A nanobody against acyl dehydratase, residue by residue

A glycine, all backbone and no side chain, sits near one end of the strand where this nanobody meets its target, an acyl dehydratase from Pseudomonadota. Nothing here is measured: the structures and the effects on binding are all computed predictions.

The target sequence is: MELDRSLVGSATAPFVVEVEKGAIRAFADAIGDDNRLARDEDFARSKGYGGLVAPPTFPASFRPPERQPWLLGLDEGRILAGEQYFKYARPVVSGDVLTCRLHFVRVDEKAGRSGAMLLVVQELRAADAHGDLVVANGRVVIYRAAGRLPAA

The starting nanobody is: QVQLQESGGGLVQAGGSLRLSCAASGRTISTMTVGWYRQAPGKEREFVATITSSGRTNYADSVKGRFTISRDNAKNTVYLQMNSLKPEDTAVYYCAAMDERDDDTGRTIHIKYYWGQGTQVTVSS

Folding the sequences together gives this model.
């Protein structure tokens, strides 16, 4: 199955993330982030935050409940993670309630050693209760050319 | 700019052990989080284990207690020790290094993934 480029510009249905202190601490532990802002609530509050400050890559844990429509039916063996980025308007803190949507931003085509590759650019955009963007988690998925031995 | 080469795969009987190596060239990976991933036929690539630059490890539930990820920065190499292997562990195993960069404003973080070519692990019953 090939990528349906007519879906560029679409977004998924929204889902809600409630940012909990325990989740922030567990994430910081898993990645070895020693920043006191993510671990010590009294310290974070002393610095003017409303709670623990999530590590900068924490939005990677914001998982859509359903696979995005533009990846449905694609050959899973041809899909590879390429790049990721996080763009902040403000830090994520414990107590945030974020409404998230995953957007299909664009498709870039590149020549690879084994044939053409499609770079599928997606952004998970998390907004606060006022609808203001807090963070965008961009993910570039590589869709490799047909004719390669699938990871089978 | 980073090239990864996996080795150490092969055919092994259930209950056996293998040690995978991921050797990097081009740049040191000592400052990067490095992970092992696997892909069985007809399935998407799945997480196995990661090790951060500070040495913290994380494992998929299906491999906890059986697999150990480690790093040797002097050799620019990351290892996956696989013990008590099961037929369900049969897959191509891939190494990935995650190069994290901040912009100078601190508001954008980029992660570039460098992937190896994979090494086959086959566990016979």
């Amino acid at each position: 199955m090939e990528l349906d480029r007519s879906l560029v510009g679409s977004a998924t249905a929204p889902f809600v993330v409630e940012v909990e202190k325990g989740a922030i601490r567990a994430f910081a532990d898993a990645i070895g982030d020693d920043n006191r802002l993510a671990r010590d609530e009294d310290f974070a509050r002393s610095k003017g935050y409303g709670g623990l400050v999530a590590p900068p890559t924490f939005p990677a844990s914001f998982r859509p409940p359903e696979r995005q429509p533009w990846l449905l039916g694609l050959d899973e063996g041809r899909i590879l993670a390429g790049e990721q980025y996080f763009k902040y308007a403000r830090p994520v803190v414990s107590g945030d309630v974020l409404t998230c949507r995953l957007h299909f931003v664009r498709v870039d085509e590149k020549a690879g050693r084994s044939g053409a590759m499609l770079l599928v650019v997606q952004e998970l955009r998390a907004a606060d209760a006022h609808g203001d963007l807090v963070v965008a988690n961009g993910r570039v998925v590589i869709y490799r050319a047909a004719g390669r031995l699938p990871a089978a | 700019q980073v090239q990864l080469q996996e080795s150490g795969g092969g055919l092994v009987q259930a209950g056996g052990s293998l040690r995978l190596s991921c050797a990097a060239s081009g740049r040191t990976i000592s400052t990067m989080t490095v992970g092992w991933y696997r892909q069985a036929p007809g399935k998407e690539r799945e997480f196995v284990a990661t090790i951060t630059s500070s040495g913290r490890t994380n494992y998929a539930d299906s491999v906890k207690g059986r697999f150990t990820i480690s790093r040797d920065n002097a050799k620019n190499t990351v290892y996956l020790q696989m013990n008590s292997l099961k037929p369900e562990d049969t897959a191509v195993y891939y190494c990935a290094a995650m190069d994290e960069r901040d912009d100078d404003t601190g508001r954008t973080i980029h992660i570039k993934y460098y992937w190896g070519q994979g090494t086959q692990v086959t566990v016979s019953s």

Residues are numbered sequentially along each chain, not by an antibody scheme. In the starting model, the binder's CDR3 runs alongside the target strand much like an extra strand of a sheet. Binder residues Arg107, Ile109, Ile111 and Tyr113 make backbone hydrogen bonds with target Tyr88, Phe86, Gln84 and Gly82, respectively. CDR2 reaches the end of a target helix, around Asp29 and Gly32. The framework takes part too, with binder Arg45 and Trp115 against target Leu80, and binder Gln39 and Glu44 beside target Glu76. Each variant is built on the best design so far, the baseline, and is compared with it.

The R107Y and T108Y variant far outperforms the starting design in predicted binding. At binder position 107, tyrosine keeps the backbone pairing with target Tyr88 and trades an additional hydrogen bond for packing against that residue. At 108, threonine reaches only target Lys87, whereas tyrosine lies against both Tyr85 and Lys87. These side chains project from the same face of the strand, offering a ring and a long aliphatic stem for an aromatic group to cover. Nearby, binder Ile109 gains contact with target Tyr88, and binder His110 leaves target Tyr85 to hydrogen bond with Glu83. This comparison alone cannot divide the credit, and both replacements enter the baseline.

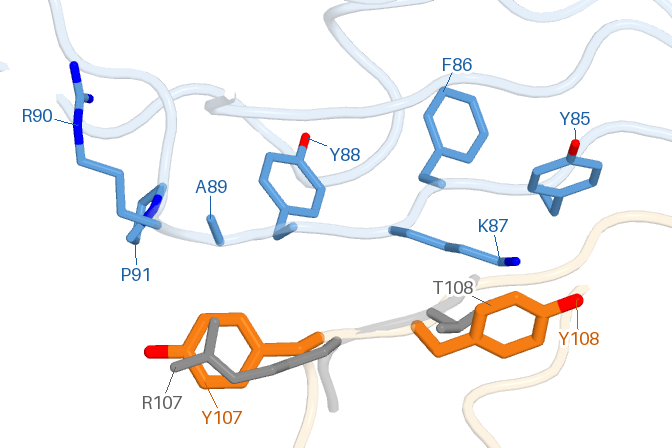
R107Y and T108Y beside target Tyr85, Lys87 and Tyr88, with old side chains in gray, new ones in orange and target residues in blue. Throughout, dashed lines are the polar contacts of just the one model drawn; only those that persist from model to model count as bonds in the text.

Consider I109L with Y113M, a pair predicted to worsen binding greatly. In the baseline, binder Ile109 nestles among target Pro56, Phe86 and Tyr88, while binder Tyr113 covers target Ala81, Gly82 and Glu83 and hydrogen bonds to Gln84. The variant cannot be placed reliably on the target, so there are no new contacts to read. Either replacement could disturb the strand pairing, and neither is kept.

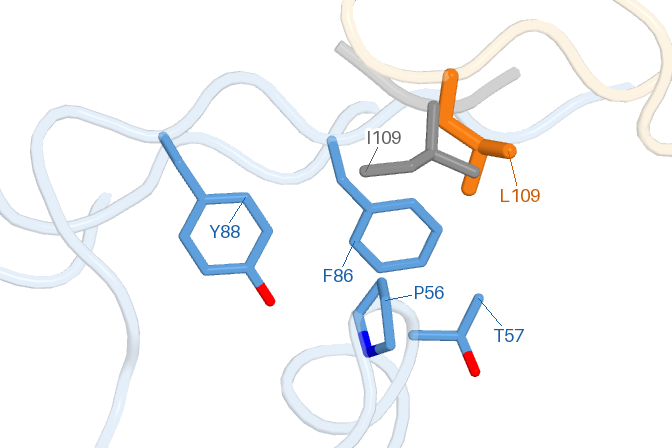
I109L among target Pro56, Thr57, Phe86 and Tyr88.

In the I111L variant, the modelled interaction is greatly weakened. Binder Ile111 is seen only to pair its backbone with target Gln84. Leucine retains that bond and adds contact with target Thr57, Gln84 and Phe86, but target Glu83 loses its salt bridge to binder Lys112 and its packing with binder Tyr113. Isoleucine branches at the beta carbon and favors an extended backbone; leucine carries its bulk farther out and may nudge the neighboring residues out of place. More contact at one position need not mean a better interface, and Ile111 stays.

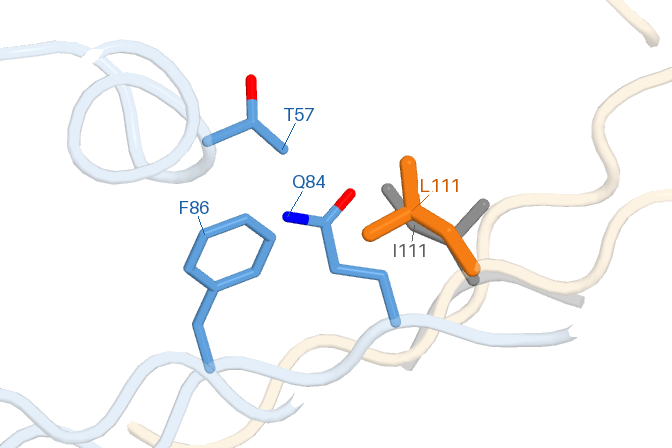
I111L near target Thr57, Gln84 and Phe86.

With Y107R, the nanobody is expected to bind about as before. The restored arginine keeps the backbone bond to target Tyr88 and gives up the ring's packing, while binder Glu44 gains a salt bridge to target Arg67. The baseline keeps Tyr107, but the comparison is useful: this variant differs from the start only by T108Y, so that replacement appears to account for the large earlier gain.

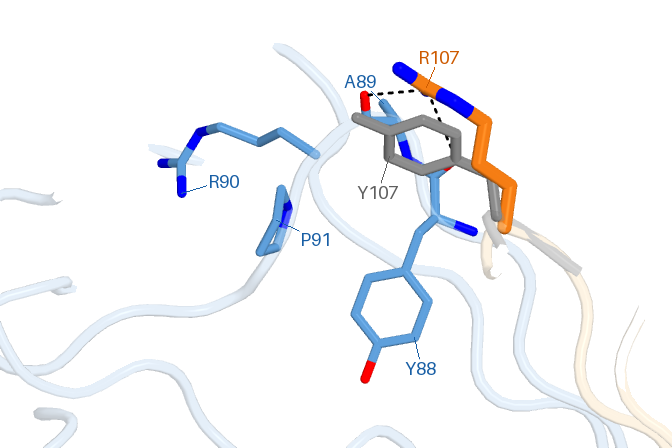
Y107R alongside target Tyr88, Ala89, Arg90 and Pro91.

Predicted affinity for the I111L and Y113L variant goes down sharply. No dependable bound arrangement emerges to show what becomes of the pairing with target Gln84 and Gly82. Since I111L is already very costly alone, the result says little about leucine at binder position 113, except that it offers no rescue. The baseline is unchanged.

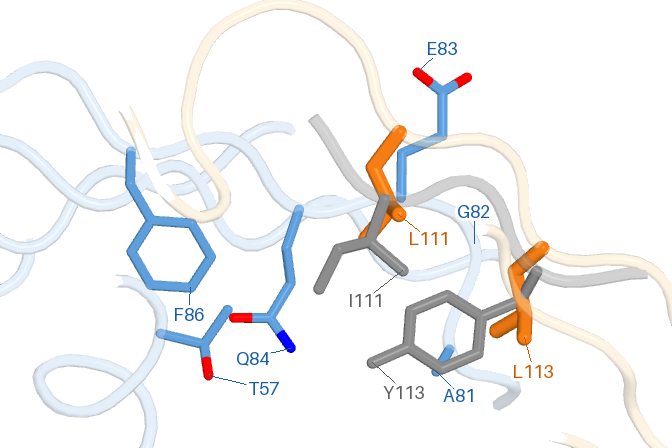
Y113L and I111L with target Thr57, Ala81 through Gln84, and Phe86.

The Y113P variant falls far short of the baseline in computed binding. It yields no trustworthy complex, so the explanation rests on chemistry. Proline has no amide hydrogen and restricts the backbone, which suits it poorly to strand pairing with target Gly82. It also removes the aromatic ring that covers this stretch of the target.

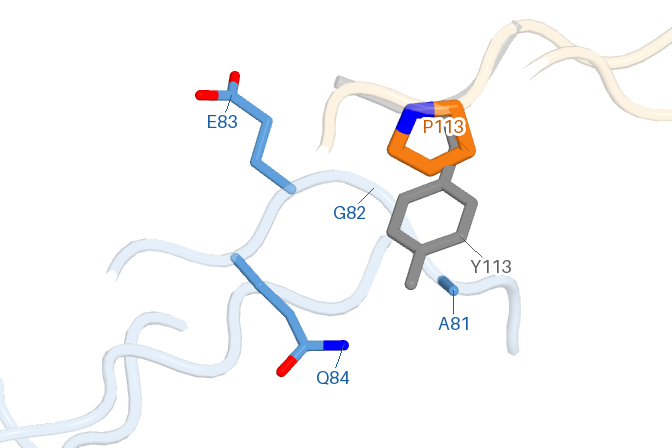
Y113P next to target Ala81, Gly82, Glu83 and Gln84.

Consider Y113N, which is predicted to make binding much worse. Again the model cannot settle on a placement. Asparagine has an ordinary backbone and a side chain able to hydrogen bond, so those features seem insufficient. A glycine in a strand leaves a shallow space that an aromatic ring from the adjacent strand often fills, and binder Tyr113, which is retained, probably does this for target Gly82.

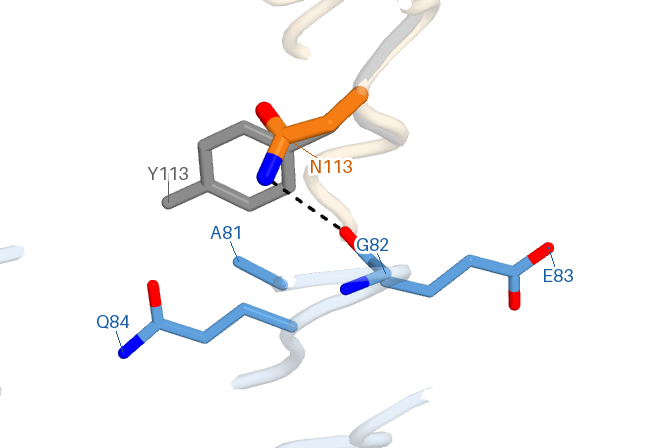
Y113N by the target stretch from Ala81 to Gln84.

In the R56F and Y107R variant, the predicted interaction is strengthened. Binder Arg56 rests on target Gly32 but sits close to target Arg39, another positive charge. Phenylalanine removes that repulsion and spreads over target Ala30, Ile31 and Gly32. Binder Arg107 keeps the backbone bond to target Tyr88. Elsewhere, binder Glu44 regains its bridge to target Arg67, and binder Tyr113 loses its hydrogen bond to target Gln84. Because Y107R alone makes little difference, R56F is the likely source of the gain. Both replacements go into the baseline.

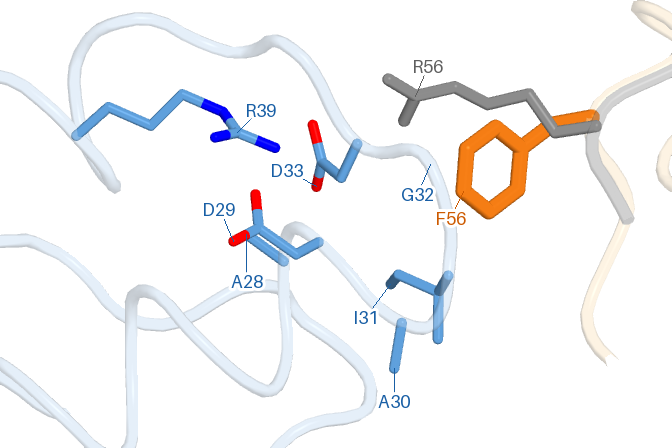
R56F near target Ala30, Ile31, Gly32 and Arg39.

Carrying Y113H, the nanobody is expected to bind much less readily. Histidine preserves the pairing with target Gly82, lies against it and even adds a hydrogen bond to its backbone, but it no longer covers Ala81 or Glu83. The binder shifts on the target, and its Glu44 loses the bridge to target Arg67. A smaller, more polar ring apparently cannot do the tyrosine's job, and the replacement is dropped.

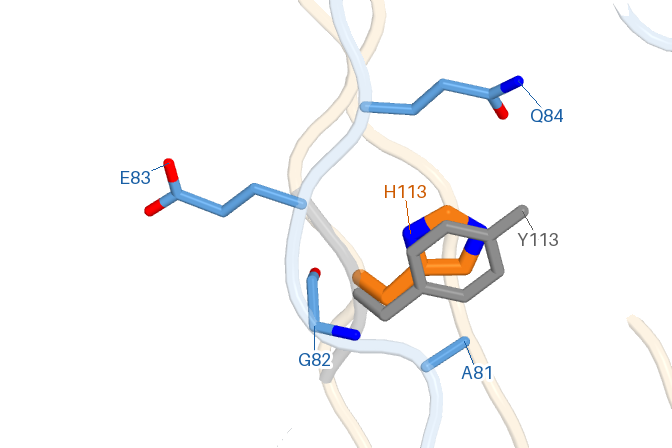
Y113H with target Ala81, Gly82, Glu83 and Gln84.

Predicted affinity for I111L, now made on the baseline containing Phe56, goes down steeply. This time there is no reliable complex in which to check the backbone bond to target Gln84. The preference for isoleucine over its isomer thus holds in both backgrounds, and the better CDR2 does not compensate.

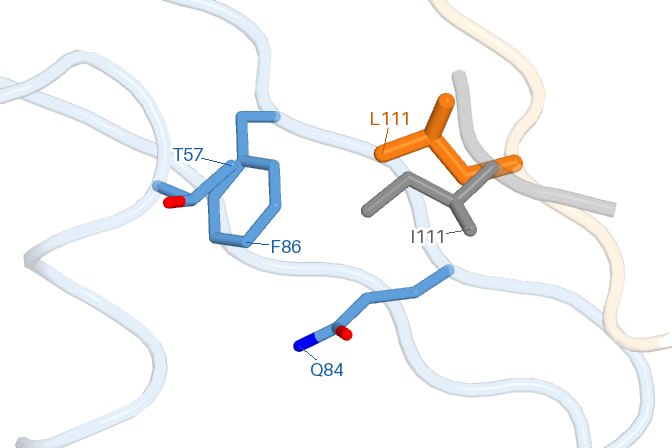
I111L beside target Thr57, Gln84 and Phe86.

The F56M and H110Y variant underperforms the baseline in modelled binding. Methionine touches only target Gly32, giving up the phenylalanine's contact with Ala30 and Ile31. Tyrosine at binder position 110 does what histidine does, hydrogen bonding to target Glu83 and lying against it. The reduced coverage of the helix end is the more visible cause, although the two replacements are not separated. Neither is carried forward.

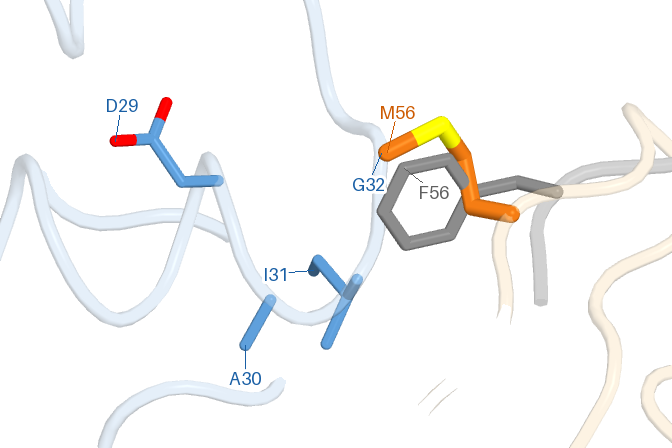
F56M near target Asp29, Ala30, Ile31 and Gly32.

Consider R107I with H110R, which together worsen predicted binding. Isoleucine maintains the backbone bond to target Tyr88, and the new arginine turns the hydrogen bond with target Glu83 into a salt bridge. That looks favorable on paper, so the contacts do not explain the loss. The baseline keeps Arg107 and His110.

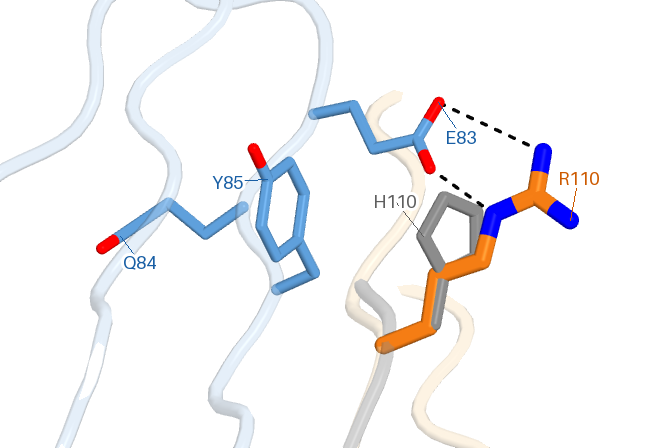
H110R alongside target Glu83, Gln84 and Tyr85.

In the Y113T variant, the computed interaction is severely weakened, and no convincing bound structure is found. Threonine is comfortable in strands and has a hydroxyl, but it is probably far too short to span target Ala81 through Glu83 as tyrosine does. Tyr113 remains in the binder.

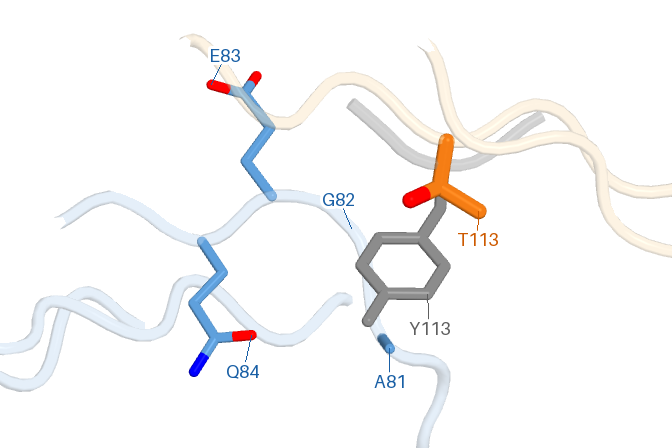
Y113T beside the target strand from Ala81 to Gln84.

With E100Q, the nanobody is predicted to bind much as before. Binder Glu100, earlier in CDR3, has no consistent contact with the target, and glutamine only grazes target Thr57. Removing the negative charge seems to achieve little on its own, and the baseline stands.

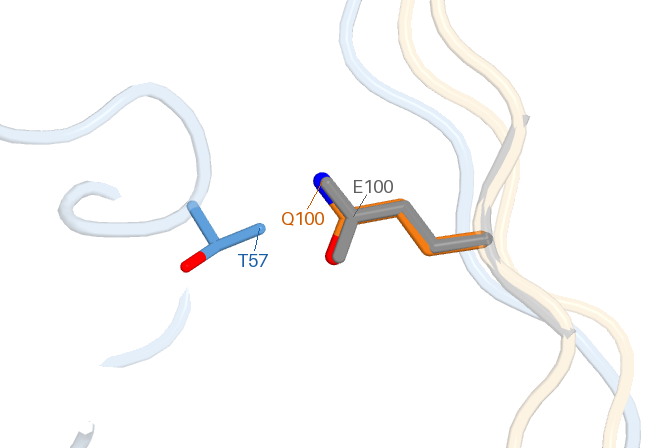
E100Q near target Thr57.

Predicted affinity for the E100R variant goes up. Where glutamate has no regular partner, arginine just brushes target Pro56 and Thr57, which hardly accounts for the gain. The clearer changes lie elsewhere: binder Gln39 hydrogen bonds to the backbone of target Glu76, binder Asn58 settles against target Ala30, and binder Tyr113 recovers its bond to target Gln84. The arginine may act indirectly, with its charge or length altering how the loop sits. It joins the baseline.

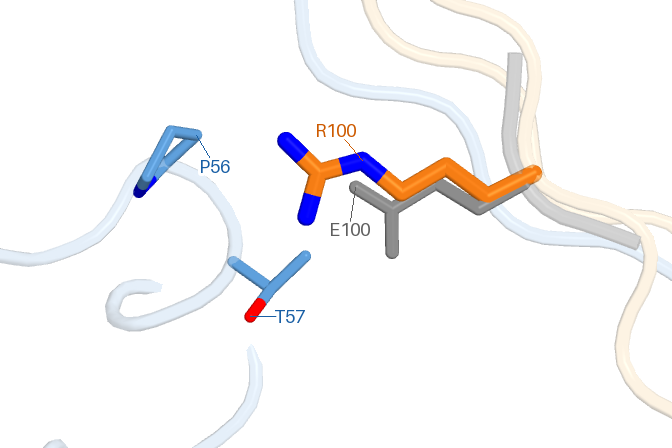
E100R near target Pro56 and Thr57.

The T52Y and R100M variant trails this baseline in predicted binding. Binder Thr52 only skims target Ile31, whereas tyrosine packs against it, and binder Ser54 gains contacts with target Ile31 and Gly32. In exchange, binder Asn58 loses its hydrogen bond and packing with target Ala30, and binder Gln39 loses its bond to target Glu76. Methionine at 100 makes only glancing contact with target Thr57. The larger residue may reposition CDR2, or removing the arginine may undo its benefit; neither replacement is kept.

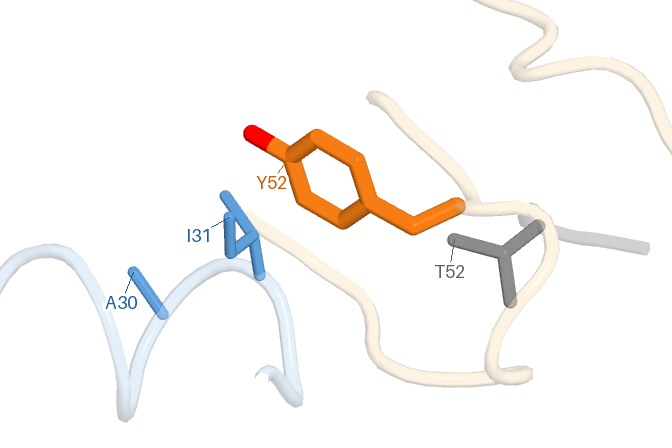
T52Y next to target Ala30 and Ile31.

Consider I109V, which tends to leave predicted binding alone. Valine keeps the backbone bond and packing with target Phe86 but no longer reaches Pro56 or Tyr88. Those outer contacts therefore look dispensable, at least while a beta-branched hydrophobic residue holds this place in the strand. With no clear gain, the baseline retains Ile109.

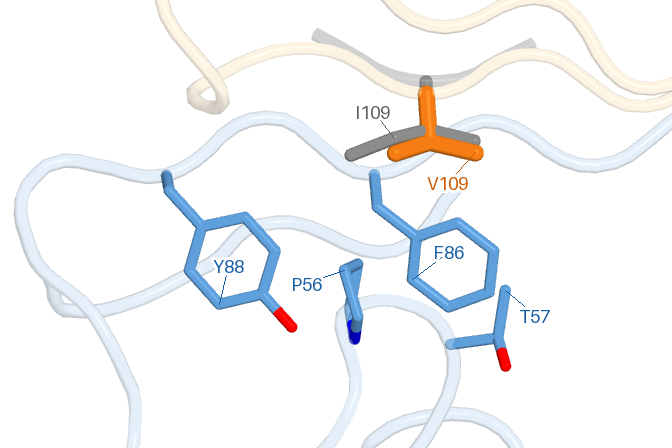
I109V among target Pro56, Thr57, Phe86 and Tyr88.

In the F56L and Y108P variant, the modelled interaction is much weaker. Leucine only grazes target Asp29 through Gly32, where phenylalanine rests on Ile31 and Gly32. Proline keeps contact with target Lys87 but loses Tyr85, and target Tyr88 loses both its backbone bond to binder Arg107 and its packing with binder Ile109. This suggests that proline peels away the end of the paired strand, though the leucine may share the blame. Both are discarded.

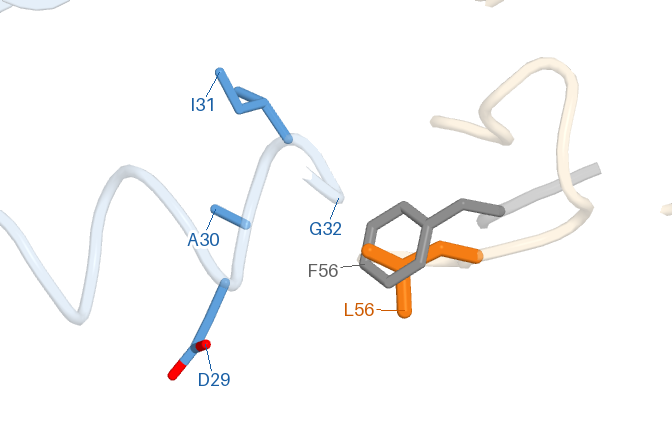
F56L by target Asp29, Ala30, Ile31 and Gly32.

The best design overall carries R56F, E100R and T108Y, with position 107 back at its original arginine. Its predicted binding is far better than that of the start, and its interface is modelled with confidence.

Its sequence is: QVQLQESGGGLVQAGGSLRLSCAASGRTISTMTVGWYRQAPGKEREFVATITSSGFTNYADSVKGRFTISRDNAKNTVYLQMNSLKPEDTAVYYCAAMDRRDDDTGRYIHIKYYWGQGTQVTVSS

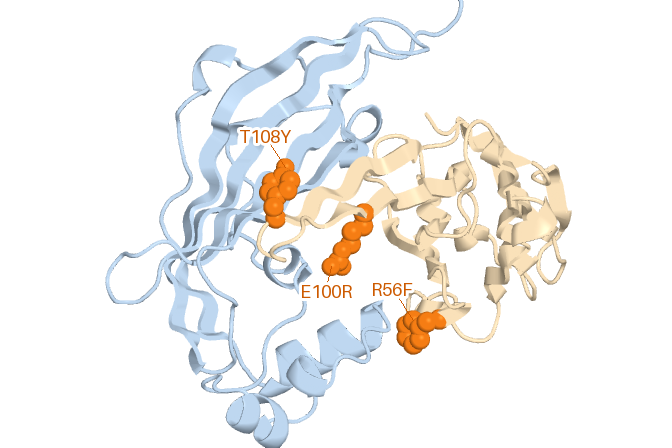
The whole final complex, with the target in pale blue, the binder in pale orange and the side chains that differ from the start as orange spheres.

What the predictions favor for this target is an extended CDR3 that pairs its backbone with the strand from Gly82 to Tyr88, with tyrosines at binder positions 108 and 113. The first covers target Tyr85 and Lys87. The second lies over target Gly82 and its neighbors, where histidine, asparagine, threonine and proline each carry a large predicted cost. Between them, binder position 111 prefers isoleucine to leucine, 109 accepts isoleucine or valine, and His110 supplies a hydrogen bond to target Glu83. Binder position 107 seems to work mainly through its backbone, taking arginine or tyrosine about equally well.

Away from the strand, the models favor phenylalanine at binder position 56 against target Ile31 and Gly32, and arginine at binder position 100 for reasons that remain unclear. The best design also has binder Asn58 on target Ala30 and keeps the framework contacts around target Arg67, Glu76 and Leu80. The predictions argue against proline within the paired strand, a smaller side chain over its glycine, and probably a positive charge near target Arg39. They also give no support to adding local contacts at the expense of those the binder already makes.